# Substitutions in a nanobody against the Xre regulator

How does a binder grip a surface where greasy and charged groups sit side by side? This site on Xre, a helix-turn-helix transcriptional regulator from Bacillota, mixes valines and isoleucines with lysine, arginine, glutamate and glutamine. Covering the hydrocarbon is useful, but polar groups that lose their water need new partners.

Target sequence: MENVIIAKRLVELRGVRTQKEVAESLGISISALSMYEIGQRIPRDEVKIKIAKYYGKSVQDIFFKQ

Starting nanobody: QVQLVETGGGLVQAGGSLRLSCVASGGTYSTHAAGWFRQAPGKERDFVAGILWSDGAAYYQDSVKGRFTISRDNAKNTVYLQMNSLKPEDTAVYYCKALFISRANPNKALVVWGRGTLVTVSS

Predicted starting complex, target first:
Amino acid sequence: MENVIIAKRLVELRGVRTQKEVAESLGISISALSMYEIGQRIPRDEVKIKIAKYYGKSVQDIFFKQ
Amino acid sequence: QVQLVETGGGLVQAGGSLRLSCVASGGTYSTHAAGWFRQAPGKERDFVAGILWSDGAAYYQDSVKGRFTISRDNAKNTVYLQMNSLKPEDTAVYYCKALFISRANPNKALVVWGRGTLVTVSS
Repeated sequence: MENVIIAKRLVELRGVRTQKEVAESLGISISALSMYEIGQRIPRDEVKIKIAKYYGKSVQDIFFKQ
Repeated sequence: QVQLVETGGGLVQAGGSLRLSCVASGGTYSTHAAGWFRQAPGKERDFVAGILWSDGAAYYQDSVKGRFTISRDNAKNTVYLQMNSLKPEDTAVYYCKALFISRANPNKALVVWGRGTLVTVSS
């Protein structure tokens, strides 16, 4: 269930910030961020890089770490 | 073991309302998110609404925005779908889905579907 674990990590990283705040900083829609965080969708590779950079983590730590 | 039980389906006239409930009982798992999907005859199962358990942030398919409201009750481990202003095109089997994370191993997750509850909206 990789989508669920990724979703959990994204919610934890976002912390107290709103989805709107983070989505705006990433240059993606609130809808897209919501779909990632509820485990309905995994981001495309381009978006994974933006997310990792925004949170100060590697793509592997968020999207591929066991 | 984790189970999802839906209730609240039925027959209603166009313009009417129904409230679906889905009780999640999860043992040693905590809920990450829950949602509702629907499948009309001859169609694929489509996302309707989802909610994050941590803060209640909700997301809706465009066709139901303003008419449907998803909510959850942490104490009862229950997710609800309030469906107002129902239309014949809302007729479908509605399925609850929940995403669980193991409390013992936070890298272990489980996706569970309910059996579905039929909603029929007559003109």

All structures and binding changes here are computed, and none is measured. Numbering is sequential along each chain, not by an antibody scheme. Each round alters the current lead, initially the starting nanobody, and is compared with it.

## Round 1: alanine in place of Val111

The binder's Val111, in CDR3, rests against the target's Met1. What does alanine here do to binding?

Little, by prediction, and the lead stands. Alanine only grazes Met1, so that contact seems to contribute little.

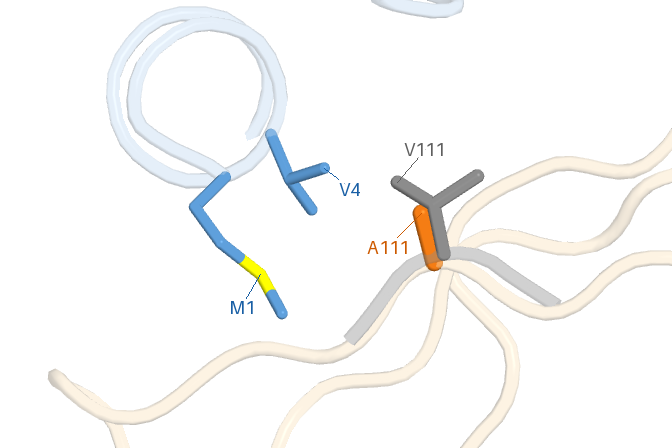
Alanine (orange) replaces Val111 (gray) near the target's Met1 and Val4 (blue). In every panel, a dashed line is a polar contact in that particular model; the discussion ignores those that don't recur across predictions.

## Round 2: aspartate in place of Ala33, asparagine in place of Ala109

Ala33 in CDR1 meets the target's Ile38, and Ala109 in CDR3 meets its Val4 and Ile5. How should this pair affect complex formation?

It is predicted to be strongly disfavoured, with no reliable pose. Both substitutions bring polar groups against hydrocarbon, and either could be responsible.

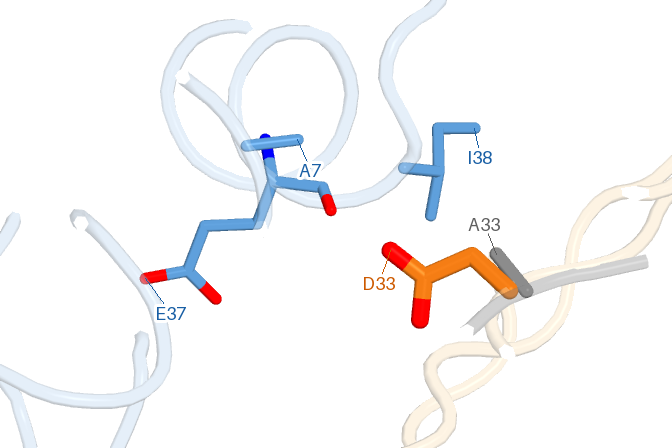
Aspartate 33, overlaid on the earlier pose, with the target's Ala7, Glu37 and Ile38.

## Round 3: asparagine in place of Leu110

Leu110 in CDR3 only brushes the target's Met1. Weaker or stronger with asparagine?

Neither, as modelled. Asparagine brushes Met1 too, suggesting that the interface does not need a hydrophobic group here.

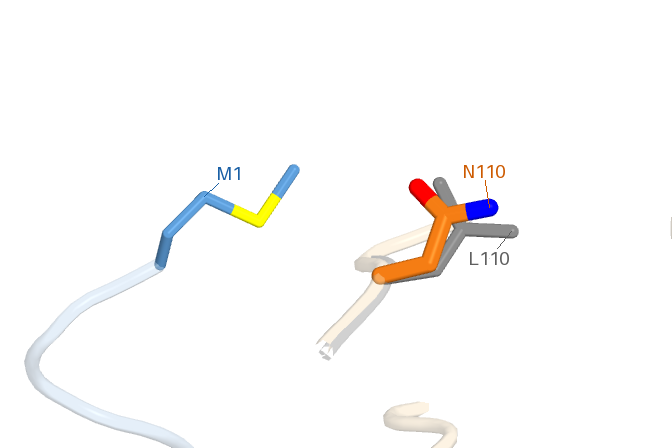
Asparagine replaces Leu110 near the target's Met1.

## Round 4: tyrosine in place of Gly50, isoleucine in place of Val111

Gly50 in CDR2 skims the target's Ile38, while Val111 lies against its Met1. Might these substitutions make a weaker binder?

Yes, a weaker one is predicted, and its placement is uncertain. A ring may not fit where glycine sat, though neither substitution is tested alone.

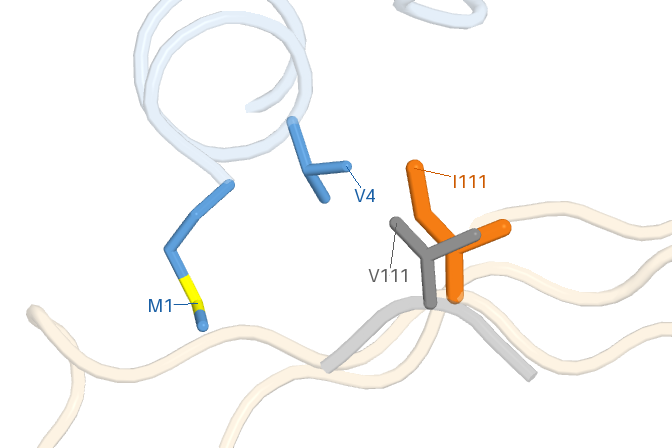
Isoleucine replaces Val111 near the target's Met1 and Val4.

## Round 5: glycine in place of Ala33

The methyl group of Ala33 sits against the target's Ile38. Briefly, what does removing it do?

It impairs predicted binding. Glycine keeps no steady target contact, although the binder's Lys97 gains a hydrogen bond to the target's Gln40. The methyl probably fills a small hydrophobic space, and glycine may also loosen the loop.

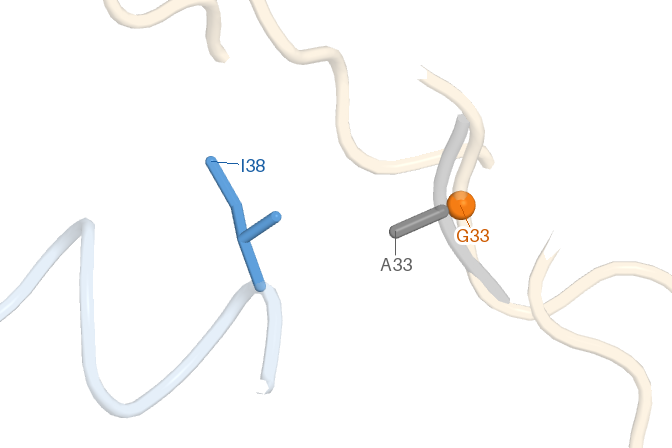
Glycine replaces Ala33 beside the target's Ile38.

## Round 6: arginine in place of Lys108

Lys108 in CDR3 has only glancing contact with the target's Ile5. What would you predict for complex formation with arginine?

It is predicted to be essentially unaffected. Arginine keeps both the positive charge and the faint contact.

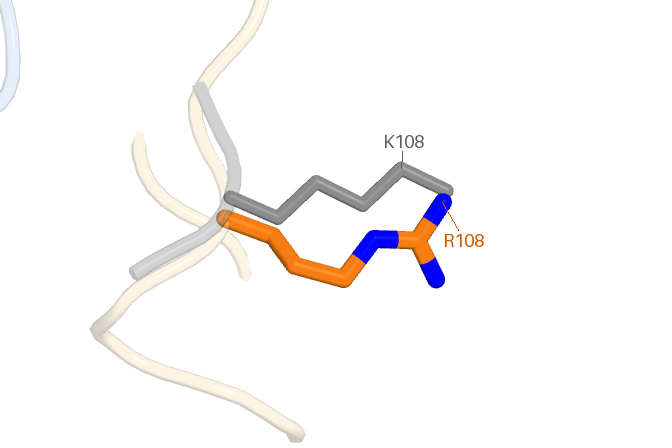
Arginine replaces Lys108, with no target residue close enough to draw.

## Round 7: isoleucine in place of His32, histidine in place of Leu52

His32 in CDR1 lies against the target's Ala7, Lys8 and Val11 and hydrogen-bonds to its Glu37 backbone. Leu52 in CDR2 contacts the target's Val11, Glu37 and Ile38. Is the variant weaker or stronger?

Weaker, by prediction, and it docks differently. Ile32 finds no steady partner, while His52 leans on the target's Leu13 and hydrogen-bonds to the backbone of its Glu12 and Leu13. Disturbing two well-connected residues probably undoes the original fit, but their effects cannot be separated.

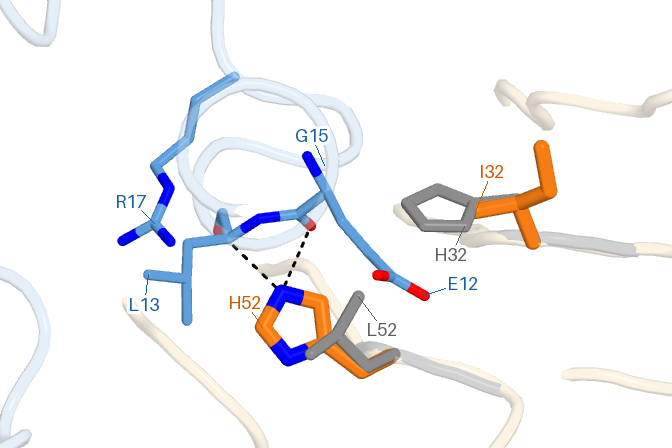
Histidine 52 and isoleucine 32 with the target's Glu12, Leu13, Gly15 and Arg17, the old binder overlaid on the new pose.

## Round 8: tyrosine in place of Leu110

Leu110 makes only slight contact with the target's Met1. Could tyrosine weaken the binder?

Not weaker, just equivalent in the model. The ring hardly reaches Met1 either. With asparagine also tolerated, this position appears peripheral.

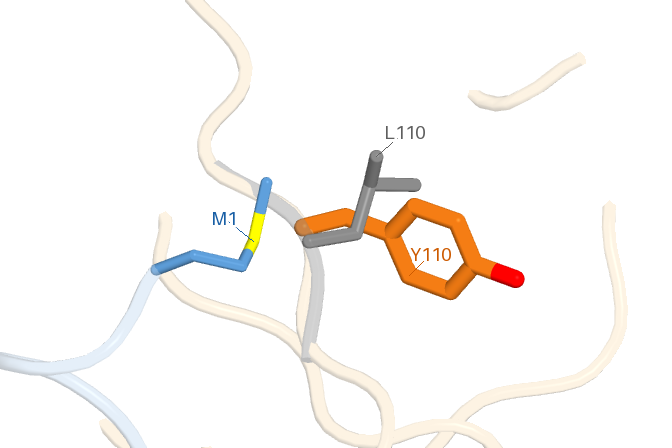
Tyrosine replaces Leu110 near the target's Met1.

## Round 9: aspartate in place of Ala33, tryptophan in place of Ile101

Ala33 touches the target's Ile38, and Ile101 in CDR3 lies along its Lys8. In short, what happens to binding?

It is predicted to suffer severely, and no dependable pose emerges. Aspartate 33 is shared with round 2, which casts suspicion on a buried charge, but tryptophan's bulk could also contribute.

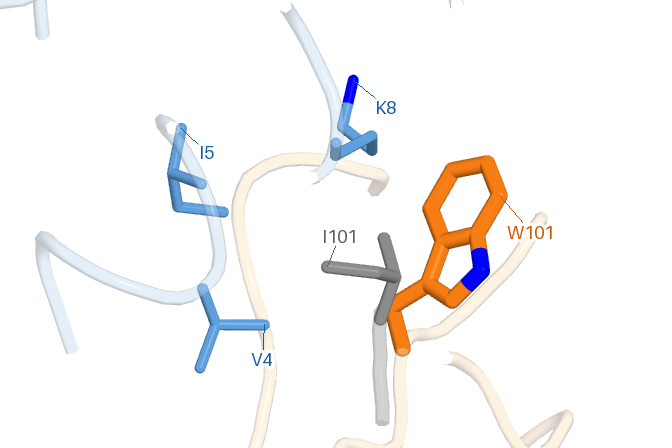
Tryptophan 101, overlaid on the earlier pose, with the target's Val4, Ile5 and Lys8.

## Round 10: leucine in place of Ile101, serine in place of Pro106

Ile101 contacts the target's Lys8, and Pro106, also in CDR3, grazes its Ile5 and Lys8. Is complex formation favoured or disfavoured?

It is predicted to stay about the same. Leucine keeps the Lys8 contact, and the Ser106 backbone hydrogen-bonds to that lysine. The new bond may merely replace one to water.

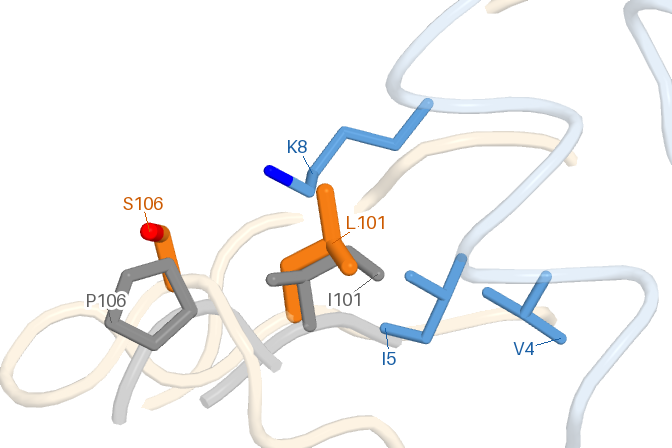
Leucine 101 and serine 106 with the target's Val4, Ile5 and Lys8.

## Round 11: lysine in place of Asn107

Asn107 in CDR3 lightly touches the target's Ile5 and Gln66. Weaker or stronger with lysine?

Neither, the model suggests. Lysine settles against Gln66, but this contact at the target's chain end apparently adds little.

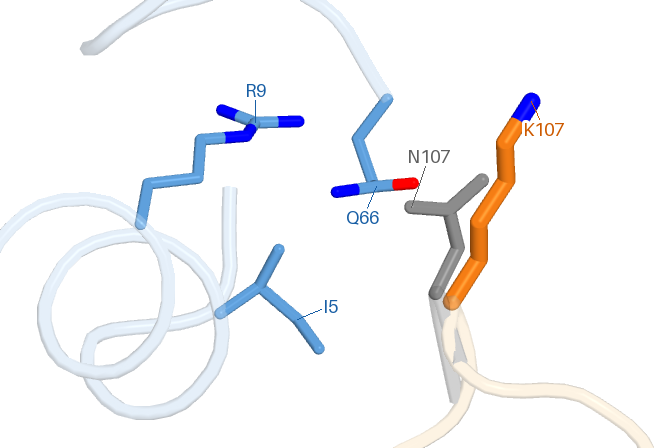
Lysine replaces Asn107 near the target's Ile5, Arg9 and Gln66.

## Round 12: asparagine in place of Asp55

Asp55 in CDR2 forms a salt bridge with the target's Arg14. Would asparagine make a weaker binder?

Yes, predicted binding weakens and the pose becomes uncertain. Asparagine has nearly the same shape without the charge, so the attraction to Arg14 probably matters.

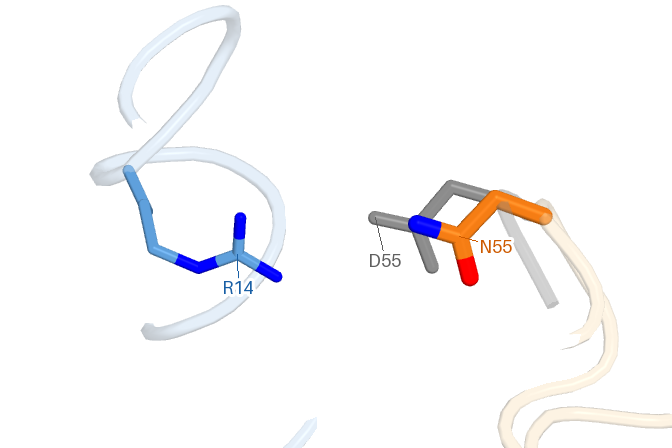
Asparagine replaces Asp55 near the target's Arg14.

## Round 13: tyrosine in place of Leu99

Leu99 in CDR3 rests on the target's Val4. Briefly, what does tyrosine do to binding?

It greatly improves predicted binding, and this variant becomes the current lead. Tyrosine keeps Val4, reaches the target's Ile38 and Gly39, and hydrogen-bonds to its Gln40. The binder's His32 gains contact with Val4 and Ile38, and its framework Phe47 shifts from Ile38 to the target's Met35. Tyrosine likely suits this mixed patch because its ring covers hydrocarbon while its hydroxyl can meet a polar partner.

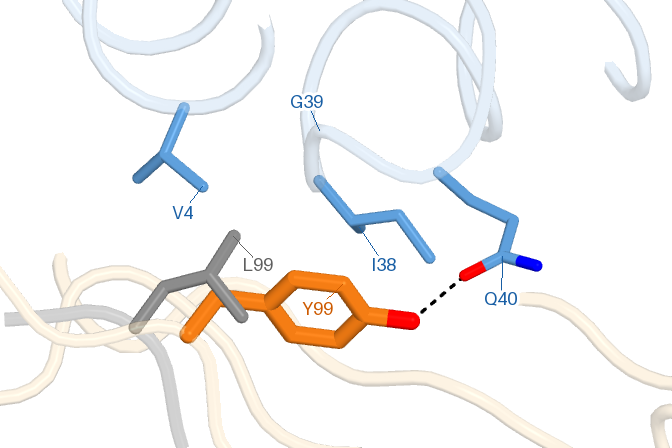
Tyrosine replaces Leu99 among the target's Val4, Ile38, Gly39 and Gln40.

## Round 14: valine in place of Leu52, arginine in place of Lys108

In the lead carrying Tyr99, Leu52 contacts the target's Val11, Glu37 and Ile38, and Lys108 skims its Ile5. What do you expect for complex formation?

It is predicted to be favoured, and both substitutions join the current lead. Valine keeps Val11 and Glu37 but releases Ile38, while the binder's Ala57 now meets the target's Gln19. Arginine still only skims Ile5 and changed little in round 6. That points to valine, perhaps letting CDR2 settle closer, although it is never tested alone.

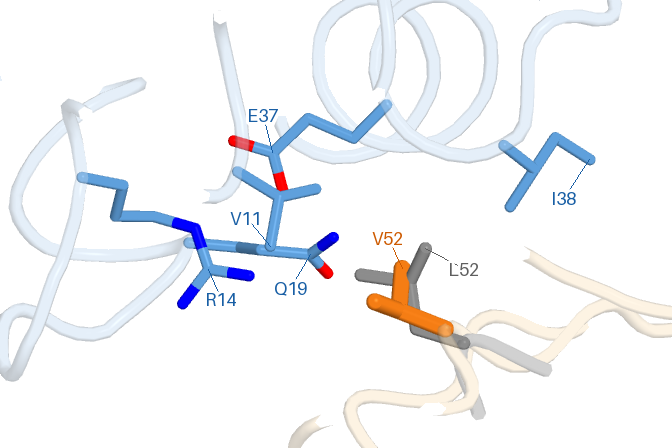
Valine replaces Leu52 near the target's Val11, Arg14, Gln19, Glu37 and Ile38.

## Round 15: tryptophan in place of His32, methionine in place of Asp55

His32 now touches the target's Val4, Ala7, Lys8, Val11 and Ile38 and bonds to its Glu37 backbone. Asp55 pairs with the target's Arg14. Weaker or stronger with both replaced?

Much weaker, as modelled, with no trustworthy pose. Methionine cannot form the salt bridge, and tryptophan may overfill the histidine's niche. Either could contribute.

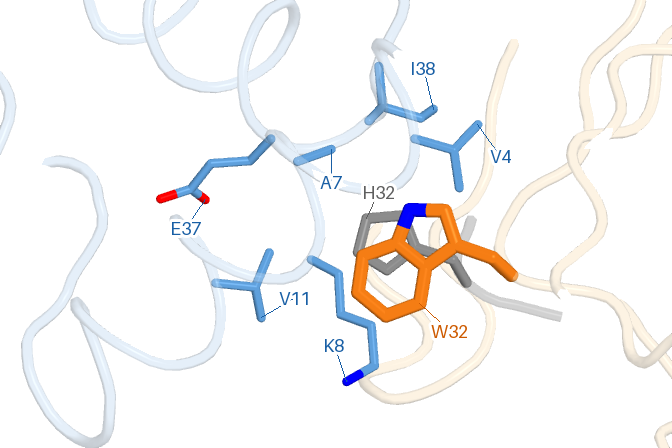
Tryptophan replaces His32 among the target's Val4, Ala7, Lys8, Val11, Glu37 and Ile38.

## Round 16: phenylalanine in place of His32, proline in place of Ala109

His32 occupies that same niche, and Ala109 contacts the target's Met1, Val4 and Ile5. Might this pair weaken the binder?

Yes, drastically by prediction, leaving no clear pose. Phenylalanine cannot hydrogen-bond through its ring, and proline may distort CDR3, but this round cannot apportion the loss.

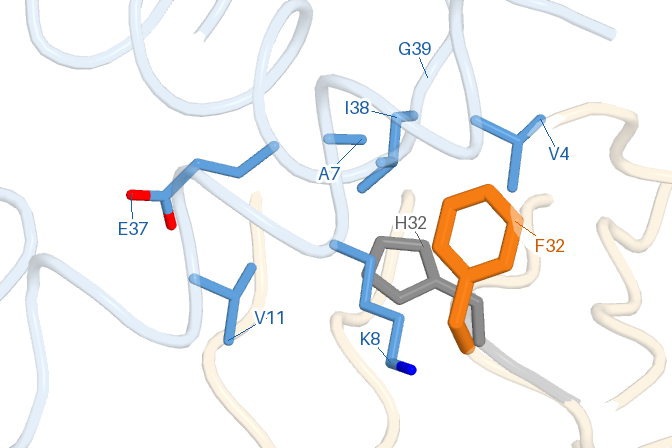
Phenylalanine 32, overlaid on the earlier pose, with the target's Val4, Ala7, Lys8, Val11, Glu37, Ile38 and Gly39.

## Round 17: phenylalanine in place of His32

His32 combines close packing with its bond to the target's Glu37 backbone. What does phenylalanine alone do to binding?

It sharply impairs predicted binding, again without a reliable pose. This substitution could account for round 16 by itself, so proline's effect remains unknown. The niche seems to need histidine's compact, polar ring.

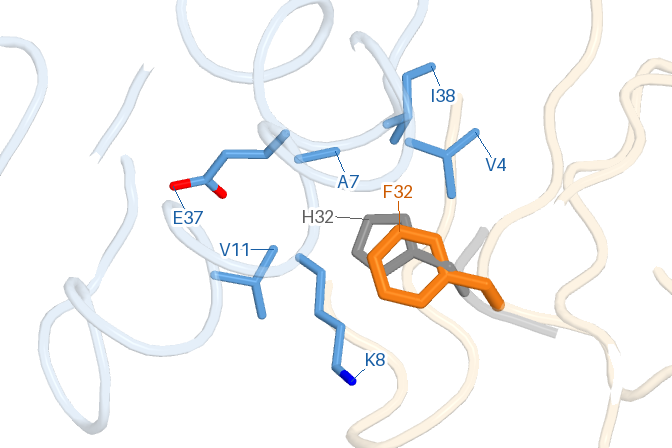
Phenylalanine replaces His32 among the target's Val4, Ala7, Lys8, Val11, Glu37 and Ile38.

## Round 18: serine in place of Ala33

Ala33 still sits against the target's Ile38. What would you predict for complex formation with serine?

It is predicted to be heavily disfavoured, with no settled pose. Together with the glycine and aspartate variants, this suggests a snug, nonpolar space that suits a methyl group.

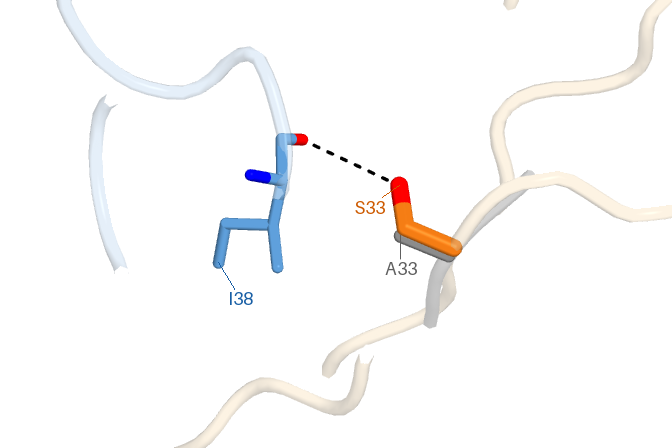
Serine replaces Ala33 beside the target's Ile38.

## Round 19: tryptophan in place of Asn107

In the current lead, Asn107 lies against the target's Gln66. Weaker or stronger with tryptophan?

Far weaker, by prediction. The pose shifts, and tryptophan loses Gln66 and only grazes the target's Glu12. Flexible lysine was tolerated in the starting design, so rigid bulk may be the problem, though the contacts do not explain so large a loss.

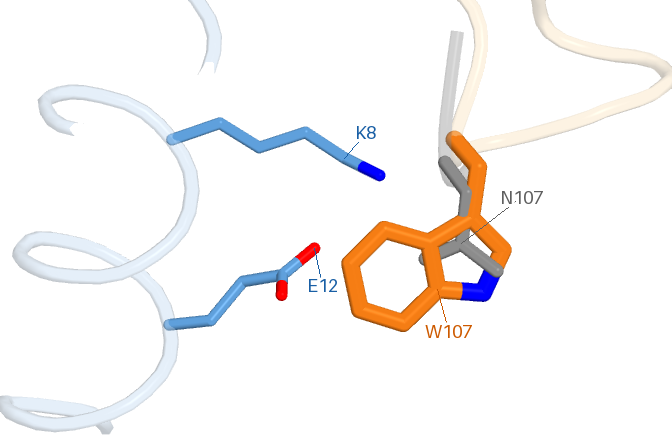
Tryptophan 107 with the target's Lys8 and Glu12, the old binder overlaid on the new pose.

## The resulting design

The best design is the lead from round 14, carrying Tyr99, Val52 and Arg108. It is predicted to bind far better than the starting nanobody, with a confidently modelled interface.

Final sequence: QVQLVETGGGLVQAGGSLRLSCVASGGTYSTHAAGWFRQAPGKERDFVAGIVWSDGAAYYQDSVKGRFTISRDNAKNTVYLQMNSLKPEDTAVYYCKAYFISRANPNRALVVWGRGTLVTVSS

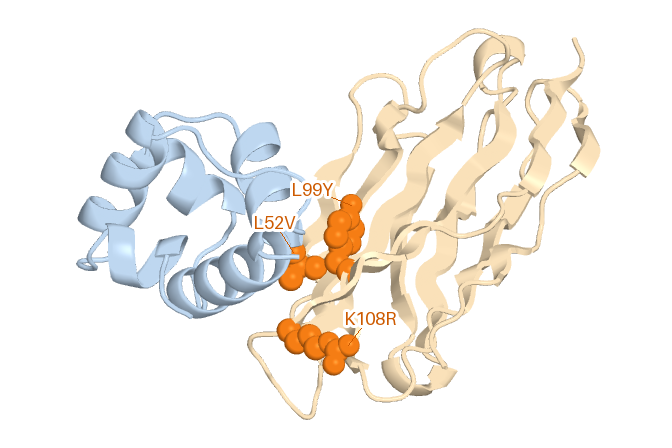
The final complex, with the target pale blue, the binder pale orange and the side chains that differ from the start as orange spheres.

## What does this target want from a binder?

The predictions favour close coverage of the target's Val4, Val11 and Ile38, with polar partners for the groups around them. On the binder, that means histidine at 32 to bond with the Glu37 backbone, alanine at 33 against Ile38, and a negative charge at 55 facing Arg14. Tyrosine at 99, spanning from Val4 to Gln40, gives the clearest predicted gain. A compact hydrophobic residue at 52 probably helps.

The binder's Phe37, Phe47, Tyr59 and Lys97 also contact the target, but are never varied. Position 101 accepts isoleucine or leucine, and Ala109 changes only in pairs. Positions 108, 110 and 111 offer little with the single substitutions tried.

The predictions argue against larger, less polar rings at 32, glycine or polar groups at 33, loss of the charge at 55, and tryptophan at 107.